Target, a lipid/polyisoprenoid-binding YceI-like domain-containing protein from Chryseobacterium: MKIDKIKDSLAEKISNDYGTWHTVLNNTQSKNYVCNHWKVEINPRDIEIDIPNGTFSANDGFFSSNVKLGSSSDEKDIFYNKAFTAKGKFEFETKFDNASSLKIGEIDIEIEIDIF

Starting binder, a 122-residue nanobody (VHH): QVQLVESGGGLVQAGGSLRLSCAASGRTFSRLVMGWFRQAPGKERDIVAAILRSGRTTYYADSVKGRFTISRDNAKNTVYLQMNSLKPEDTAVYYCNAQTGGGFMTDDGGSWGQGTQVTVSS

Folding the sequences together gives this model.
Amino acid sequence: MKIDKIKDSLAEKISNDYGTWHTVLNNTQSKNYVCNHWKVEINPRDIEIDIPNGTFSANDGFFSSNVKLGSSSDEKDIFYNKAFTAKGKFEFETKFDNASSLKIGEIDIEIEIDIF
Amino acid sequence: QVQLVESGGGLVQAGGSLRLSCAASGRTFSRLVMGWFRQAPGKERDIVAAILRSGRTTYYADSVKGRFTISRDNAKNTVYLQMNSLKPEDTAVYYCNAQTGGGFMTDDGGSWGQGTQVTVSS
Repeated sequence: MKIDKIKDSLAEKISNDYGTWHTVLNNTQSKNYVCNHWKVEINPRDIEIDIPNGTFSANDGFFSSNVKLGSSSDEKDIFYNKAFTAKGKFEFETKFDNASSLKIGEIDIEIEIDIF
Repeated sequence: QVQLVESGGGLVQAGGSLRLSCAASGRTFSRLVMGWFRQAPGKERDIVAAILRSGRTTYYADSVKGRFTISRDNAKNTVYLQMNSLKPEDTAVYYCNAQTGGGFMTDDGGSWGQGTQVTVSS
């Protein structure tokens, strides 16, 4: 079944969309916190997809990071973690192949997280 | 509510190893973020390591990276801390912590065990 592969690919793309995550962090960051490294964990089995409409939702994602207070290198790191949801649209790559060769191309993702 | 019981602490010479265990009771273990904290005399309780629900994502304090390994066994409701290359500055009471997530993992959140003493002699 190819749906599991689509979900695996979506989980990877959501987790590795560093531009989107950087924007989310900049838009919601407190001036008191610096988050230079983070990780995102999504269970692909928790992703719902609608292939005819090219939409997805991930309702139980988990963001985590070591966070520094302010910009001082002497400040103690604090482990931060928060559930998030992601939803959006995806397209398959434009290839001439059967369904077994389909790859997810670009995604358009909206992250909902009440961070910091 | 989850109840946590640590074990495996003791006295060890520098360079030695210990493995801490934290047994959790309750049916929600697989949904919890687990961590180890430690508190040396006269110091604040600080995070040592954390592990997310799946066991795939881990965090370590810089002072223990490369020496300590956190792991979990969701079938046994247990989290572990393998401590290698121990140093006298690792001497502390080690506490297991469980949280549902949703914020900073600090010393005032979640459920805590009673602690287990680790003493590293020079």

The site lay mostly on target strands, at K39 to E41, F62, S64 to K68 and K76 to N81, with loop residues Y33, H37, W38, I42, N43, D60 and F116. All structures and binding outcomes here were computed, and none was measured in an assay. Numbering is sequential along each chain and follows no antibody scheme. Each design was made from the best one so far, termed the parent, and compared with it. The starting binder could not be placed reliably on the target.

## Design 1

Together, T58->W and Y59->L in CDR2 were predicted to be unfavorable for binding. They put a bulky indole in place of a small hydroxyl side chain and removed the neighboring aromatic ring. Neither parent nor variant had a dependable pose, so contacts could not explain the result.

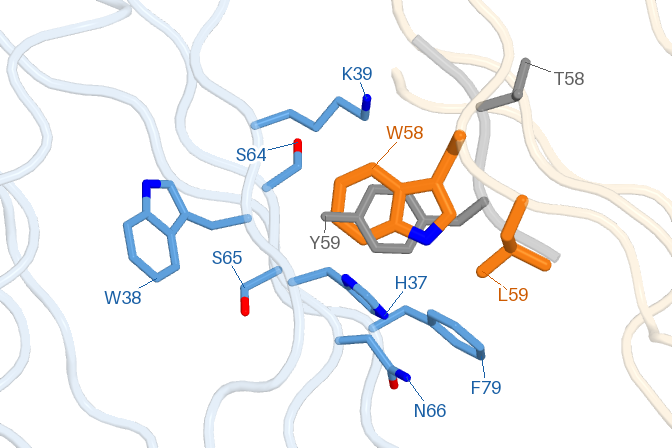
Binder changes Y59->L and T58->W near target H37 to K39, S64 to N66 and F79, with old side chains gray, new ones orange and target residues blue. In every panel, a dashed line is a polar contact in that particular model; some don't hold up in repeat predictions, and the text doesn't count them.

## Design 2

Carrying T57->W in CDR2 and G103->W in CDR3, the binder was predicted to interact more weakly than the parent. Both changes added considerable bulk, and the second removed a flexible glycine. The pose remained uncertain, and neither tryptophan could be singled out.

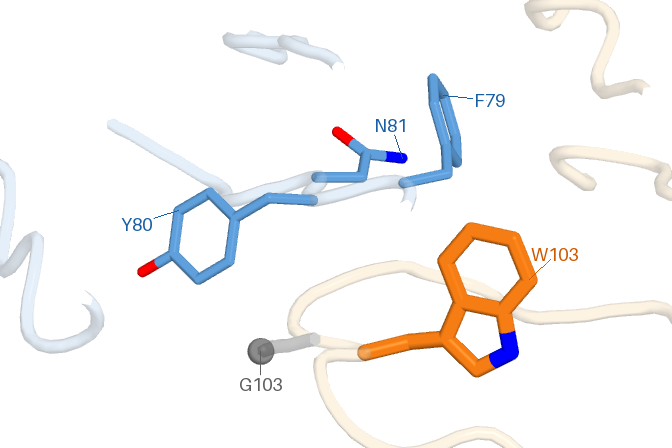
Binder change G103->W beside target F79, Y80 and N81.

## Design 3

Our calculations indicated that S54->Y with R56->L was roughly neutral toward complex formation. This pair made CDR2 more hydrophobic and removed a positive charge, but produced no defined binding mode. The starting binder remained the parent.

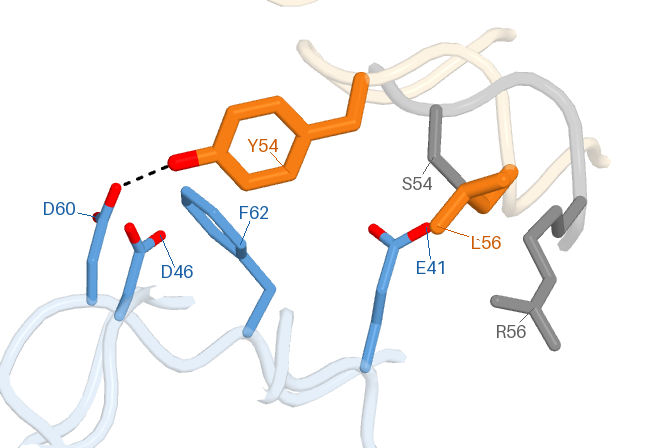
Binder changes S54->Y and R56->L with target E41, D46, D60 and F62.

## Design 4

For R53->N in CDR2 with G101->Y in CDR3, predicted binding was essentially unchanged. An arginine became a short, neutral amide, and a glycine became aromatic. Without a settled pose, the tie said little about what either position would need in a formed interface.

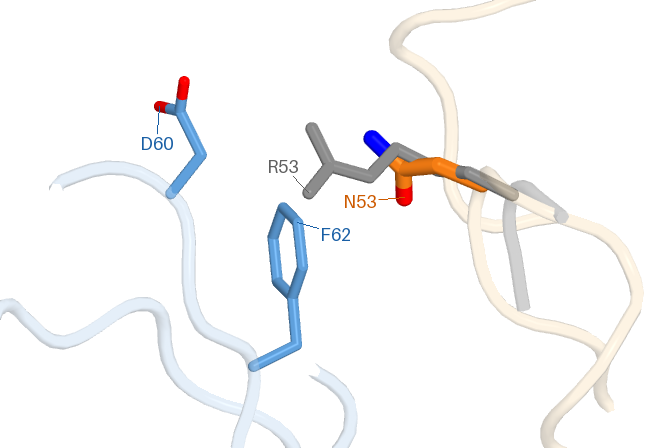
Binder change R53->N near target D60 and F62.

## Design 5

G103->F, made alone, was flagged by the prediction as binding more loosely than the parent. No reliable contacts were available. One possible reading, consistent with design 2, was that this part of CDR3 needed the small size or backbone freedom of glycine.

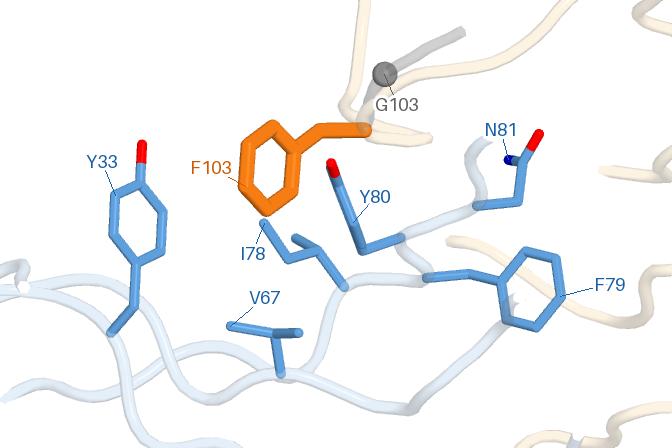
Binder change G103->F with target Y33, V67 and I78 to N81.

## Design 6

The variant with R53->W in CDR2 and M105->I in CDR3 was computed to be probably the weaker binder. It traded a charge for an indole, and a flexible side chain for a β-branched one. The complex was again poorly defined and offered no structural explanation.

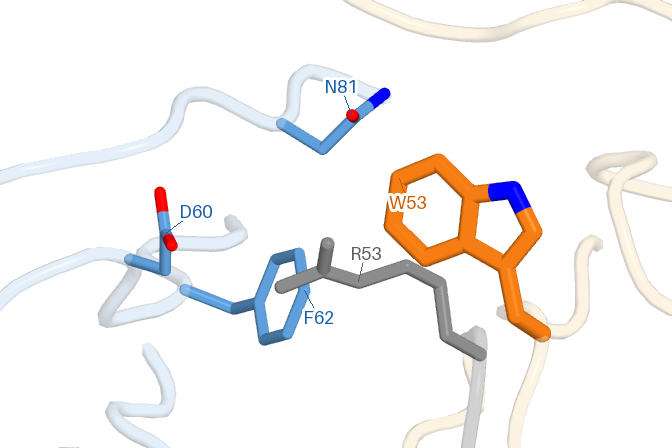
Binder change R53->W near target D60, F62 and N81.

## Design 7

T57->S with M105->F was predicted to be about neutral for binding. Serine kept the hydroxyl in CDR2, and phenylalanine kept the CDR3 position hydrophobic. These fairly conservative changes left the binder's placement unresolved and were not retained.

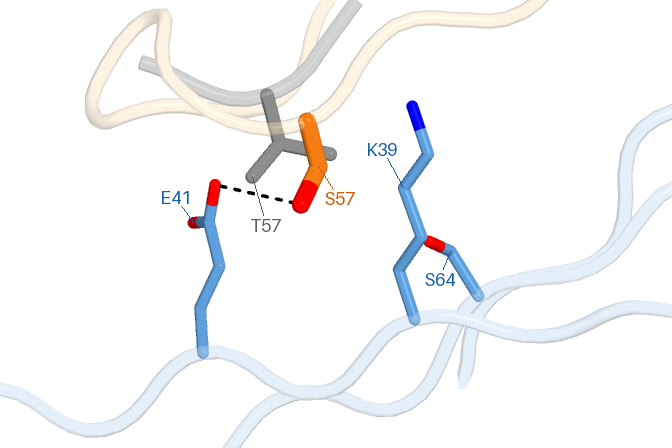
Binder change T57->S with target K39, E41 and S64.

## Design 8

With S54->D and T58->D, the binder formed a weaker predicted interaction than the parent. Added negative charge in CDR2 might have been unwelcome at a site containing target E41 and D60, although no trustworthy pose supported that inference.

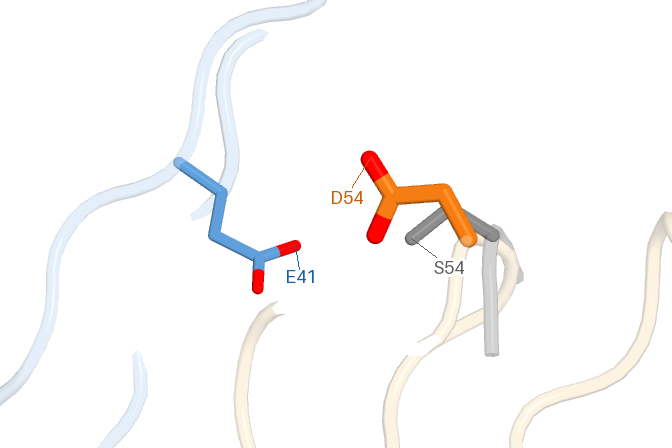
Binder change S54->D beside target E41.

## Design 9

Calculations indicated that Y59->S with G103->F disfavored complex formation. The binder still lacked a clear position on the target. Because G103->F had been unfavorable alone, the cost of losing the CDR2 tyrosine could not be established.

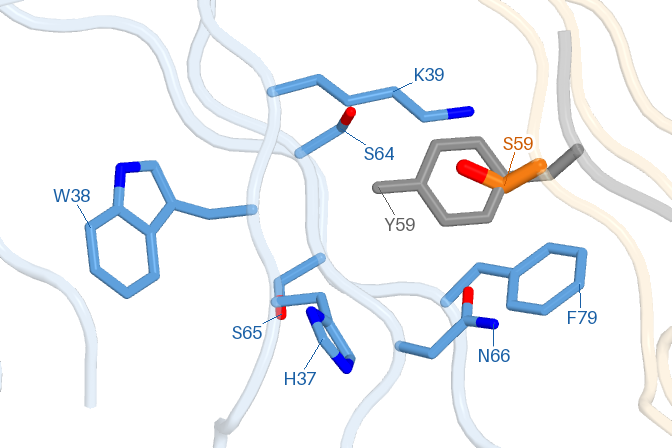
Binder change Y59->S with target H37 to K39, S64 to N66 and F79.

## Design 10

For S54->L with R56->S, predicted binding improved, and a well-defined pose emerged. In CDR2, L54 lay against target E41 and N43, while S56 hydrogen-bonded to E41 through both backbone and side-chain interactions. A small hydroxyl appeared to suit this polar spot, with leucine covering the surface beside it.

Tyrosine and leucine at the same positions had brought no gain in design 3, suggesting that the particular side chains mattered beyond the removal of arginine. Their separate contributions were not tested. Both changes were carried forward in the new parent.

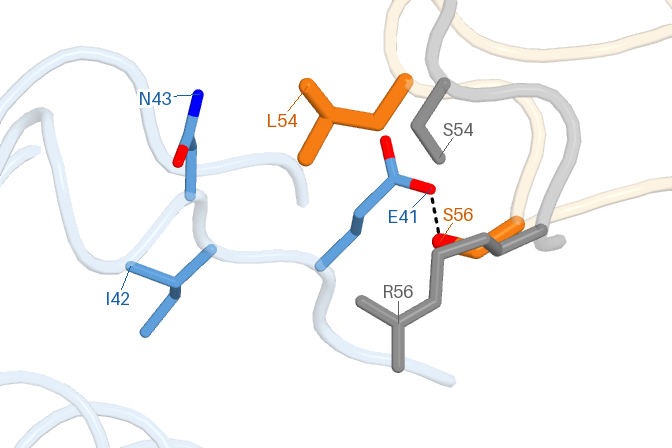
Binder changes S54->L and R56->S with target E41, I42 and N43.

## Design 11

R53->Q with F104->R was flagged as far looser than the parent in the prediction, and the defined pose was lost. In the parent, R53 of CDR2 formed a salt bridge with target D60 and rested on target F62. F104 of CDR3 sat among target Y33, V67, I78, Y80 and F116. Glutamine could not supply the charge pair, and arginine was a poor chemical match for that hydrophobic cluster. Either could have driven the loss.

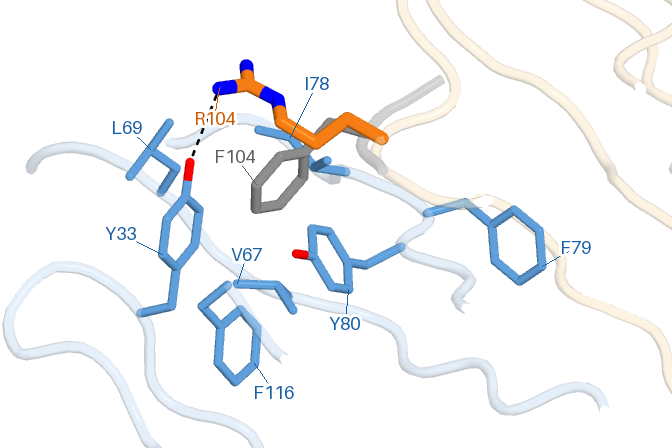
Binder change F104->R with target Y33, V67, L69, I78 to Y80 and F116.

## Design 12

The L52->R, R53->Y variant was modelled as a much weaker binder than the parent and could no longer be placed reliably. L52 in CDR2 had made close contact with target E41, F79 and N81. Arginine may have been too long and polar for that space despite the nearby glutamate, while tyrosine at 53 gave up the salt bridge to target D60.

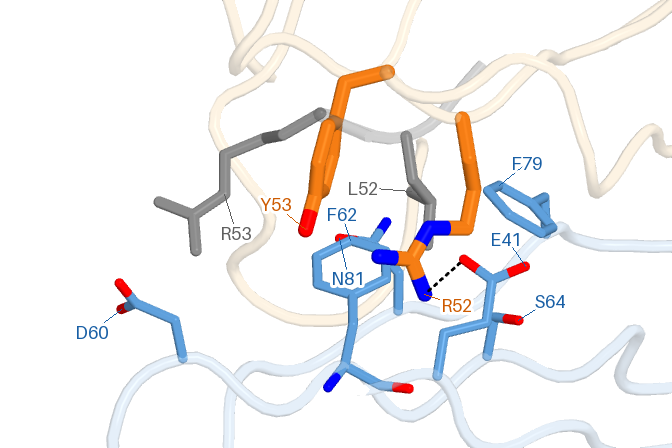
Binder changes L52->R and R53->Y with target E41, D60, F62, S64, F79 and N81.

## Design 13

Y59->W in CDR2 was predicted to be strongly favorable for binding. Tyrosine had touched only target N66 and F79. Tryptophan kept these contacts, extended to target W38, K39, S64 and S65, and hydrogen-bonded to S64. The larger indole appeared to span neighboring strands while offering a polar group to the serine.

Elsewhere, binder I47 and A61 gained contact with target D77, and binder L52 exchanged target F79 for S64. The gain belonged to this single change, and the design became the parent.

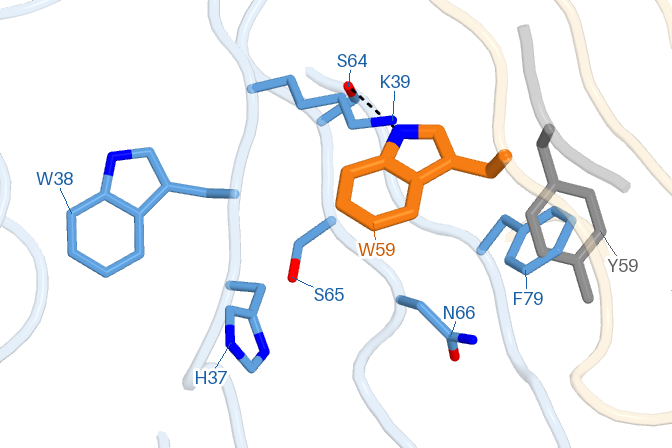
Binder change Y59->W with target H37 to K39, S64 to N66 and F79.

## Design 14

Bearing L52->G and M105->F, the binder had a far weaker predicted interaction than the parent. L52 had lain against target E41 and S64, whereas glycine only grazed target F62. F105 preserved methionine's packing and main-chain hydrogen bond with target F79.

Binder G103 gained a backbone hydrogen bond to target N81, but binder I47 lost target D77 and F79, and binder T57 lost its backbone bond to target E41. A gap left by the leucine was the likelier cause, although the changes were not separated.

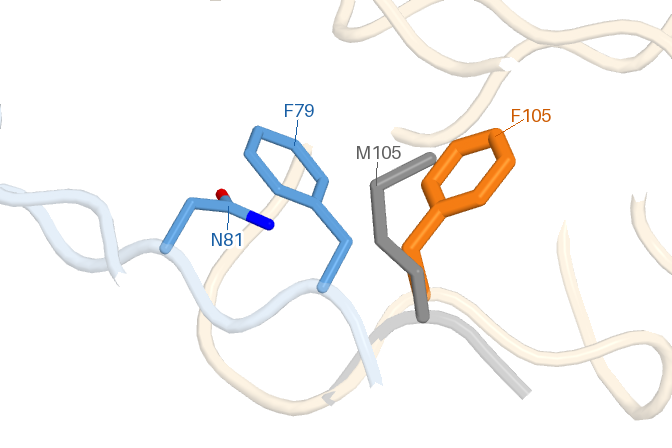
Binder change M105->F beside target F79 and N81.

## Design 15

Our calculations indicated that T57->V with G101->P favored complex formation. In CDR2, valine retained threonine's contact with target K39 and E41 and the backbone hydrogen bond to E41, losing only the side-chain bond. In CDR3, G101 had scarcely reached target N81, whereas P101 rested against target F62.

Binder G55 and G102 gained backbone hydrogen bonds to target E41 and N81, respectively, while binder A61 left target D77. Proline may have stiffened the loop as well as meeting the aromatic ring, and valine suits an extended backbone. Neither could be credited alone, and both passed into the new parent.

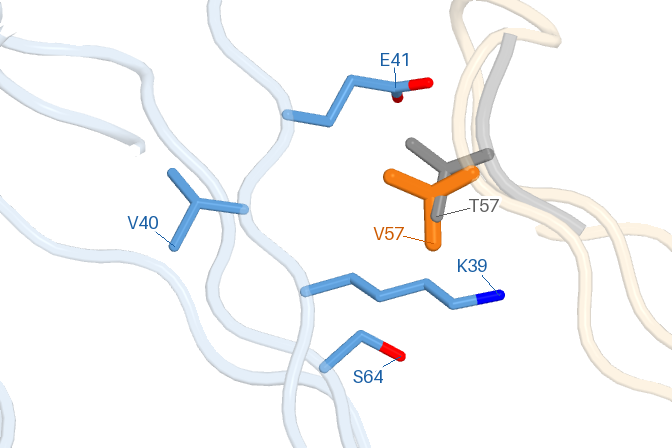
Binder change T57->V with target K39, V40, E41 and S64.

## Design 16

For R53->N with G103->I, predicted binding was greatly weakened. N53 kept the backbone hydrogen bond to target E41 and the contact with target F62, but lost the salt bridge to target D60. G103 had formed a main-chain hydrogen bond with target N81; I103 merely brushed target F79, and that bond moved to binder G102.

Binder I47 and D62 also lost contacts with target D77, as did binder W59 with target W38. R53->N had been part of a neutral pair in design 4, but no pose was established then. Here, both the lost charge and the added bulk were plausible causes.

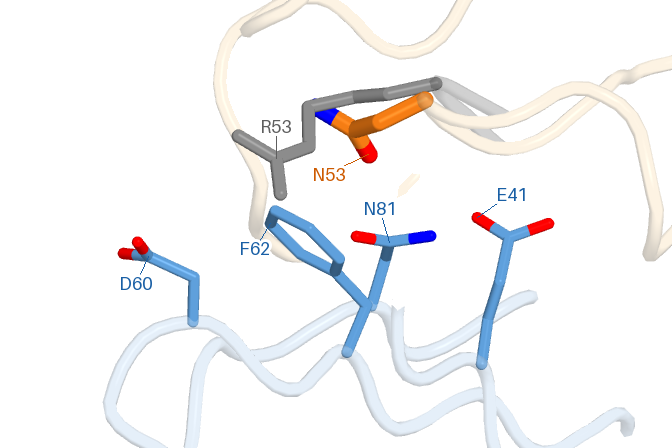
Binder change R53->N with target E41, D60, F62 and N81.

## Design 17

A50->L with F104->L was flagged as a looser predicted binder than the parent. Position 50 in CDR2 contacted target F79 with either side chain, so the extra bulk found no new partner. L104 kept target Y33 and Y80 but no longer reached V67, I78 or F116, suggesting that leucine underfilled the cluster.

Binder D62 lost its salt bridge to target K68, and the bond from binder G102 to target N81 became purely main-chain. The effect of A50->L itself remained unknown.

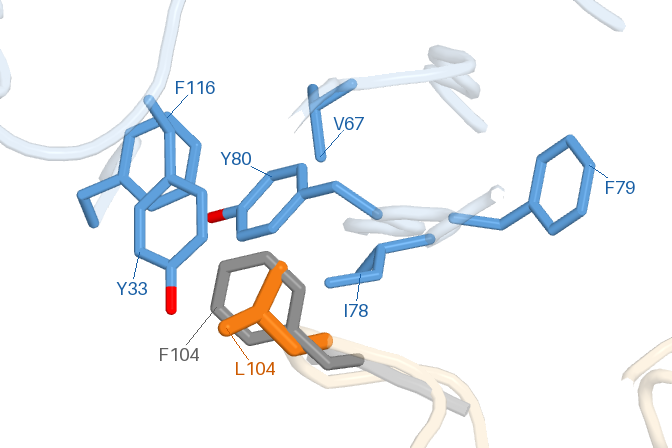
Binder change F104->L with target Y33, V67, I78 to Y80 and F116.

## Design 18

The W59->Y variant was computed to bind far more weakly than the parent. Tryptophan had covered target H37, W38, K39, S64, S65, N66 and F79, with a hydrogen bond to S64. Tyrosine reached only F79. Binder I47 also lost target D77, binder L52 lost target S64, and binder D62 lost its salt bridge to target K68. This reversal mirrored design 13 and suggested that the indole also held neighboring residues against the target.

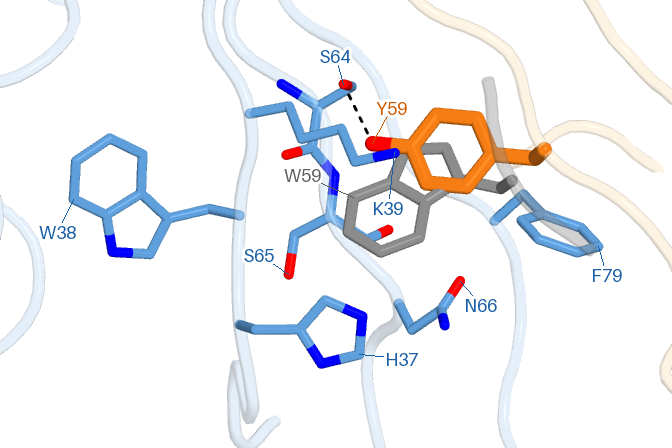
Binder change W59->Y with target H37 to K39, S64 to N66 and F79.

## Final design and preferences of the site

Design 15 was the best overall, carrying S54->L, R56->S, T57->V, Y59->W and G101->P. It had a confidently modelled interface and far better predicted binding than the starting nanobody.

Final binder: QVQLVESGGGLVQAGGSLRLSCAASGRTFSRLVMGWFRQAPGKERDIVAAILRLGSVTWYADSVKGRFTISRDNAKNTVYLQMNSLKPEDTAVYYCNAQTPGGFMTDDGGSWGQGTQVTVSS

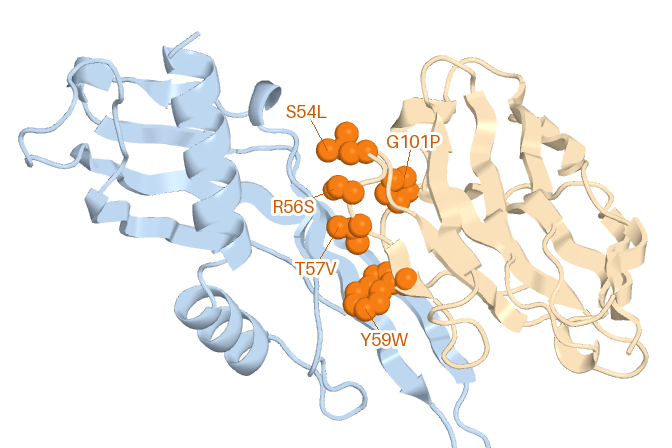
The final complex, with the target pale blue, the binder pale orange and side chains differing from the start as orange spheres.

The predictions most clearly favored tryptophan at binder position 59, spanning the target surface from H37 to K39 across to S64 to N66 and F79. The rest of CDR2 centered on target E41, with backbone hydrogen bonds along binder residues 53 to 57, continued by binder T58 to target K39. Here the favored set was a medium aliphatic residue at 52, arginine at 53 for target D60, leucine at 54, a small hydroxyl at 56 and valine at 57, although these preferences were inferred from paired changes.

In CDR3, the predictions favored proline at 101 against target F62, glycine at 103 beside target N81, and phenylalanine at 104 in the cluster of target Y33, V67, I78, Y80 and F116. Binder M105 paired with target F79 through its backbone. The framework contributed contacts that were never varied: binder E44 and D46 formed salt bridges with target K76, binder I47 lay against target D77 and F79, and binder D62 paired with target K68 despite lying near the like-charged D77.

The predictions argued against a smaller residue at 59 or a bulky one at 103. With less certainty, they also disfavored removing the charge at 53 from the docked binder, glycine or arginine at 52, leucine or arginine at 104, and aspartates at 54 and 58.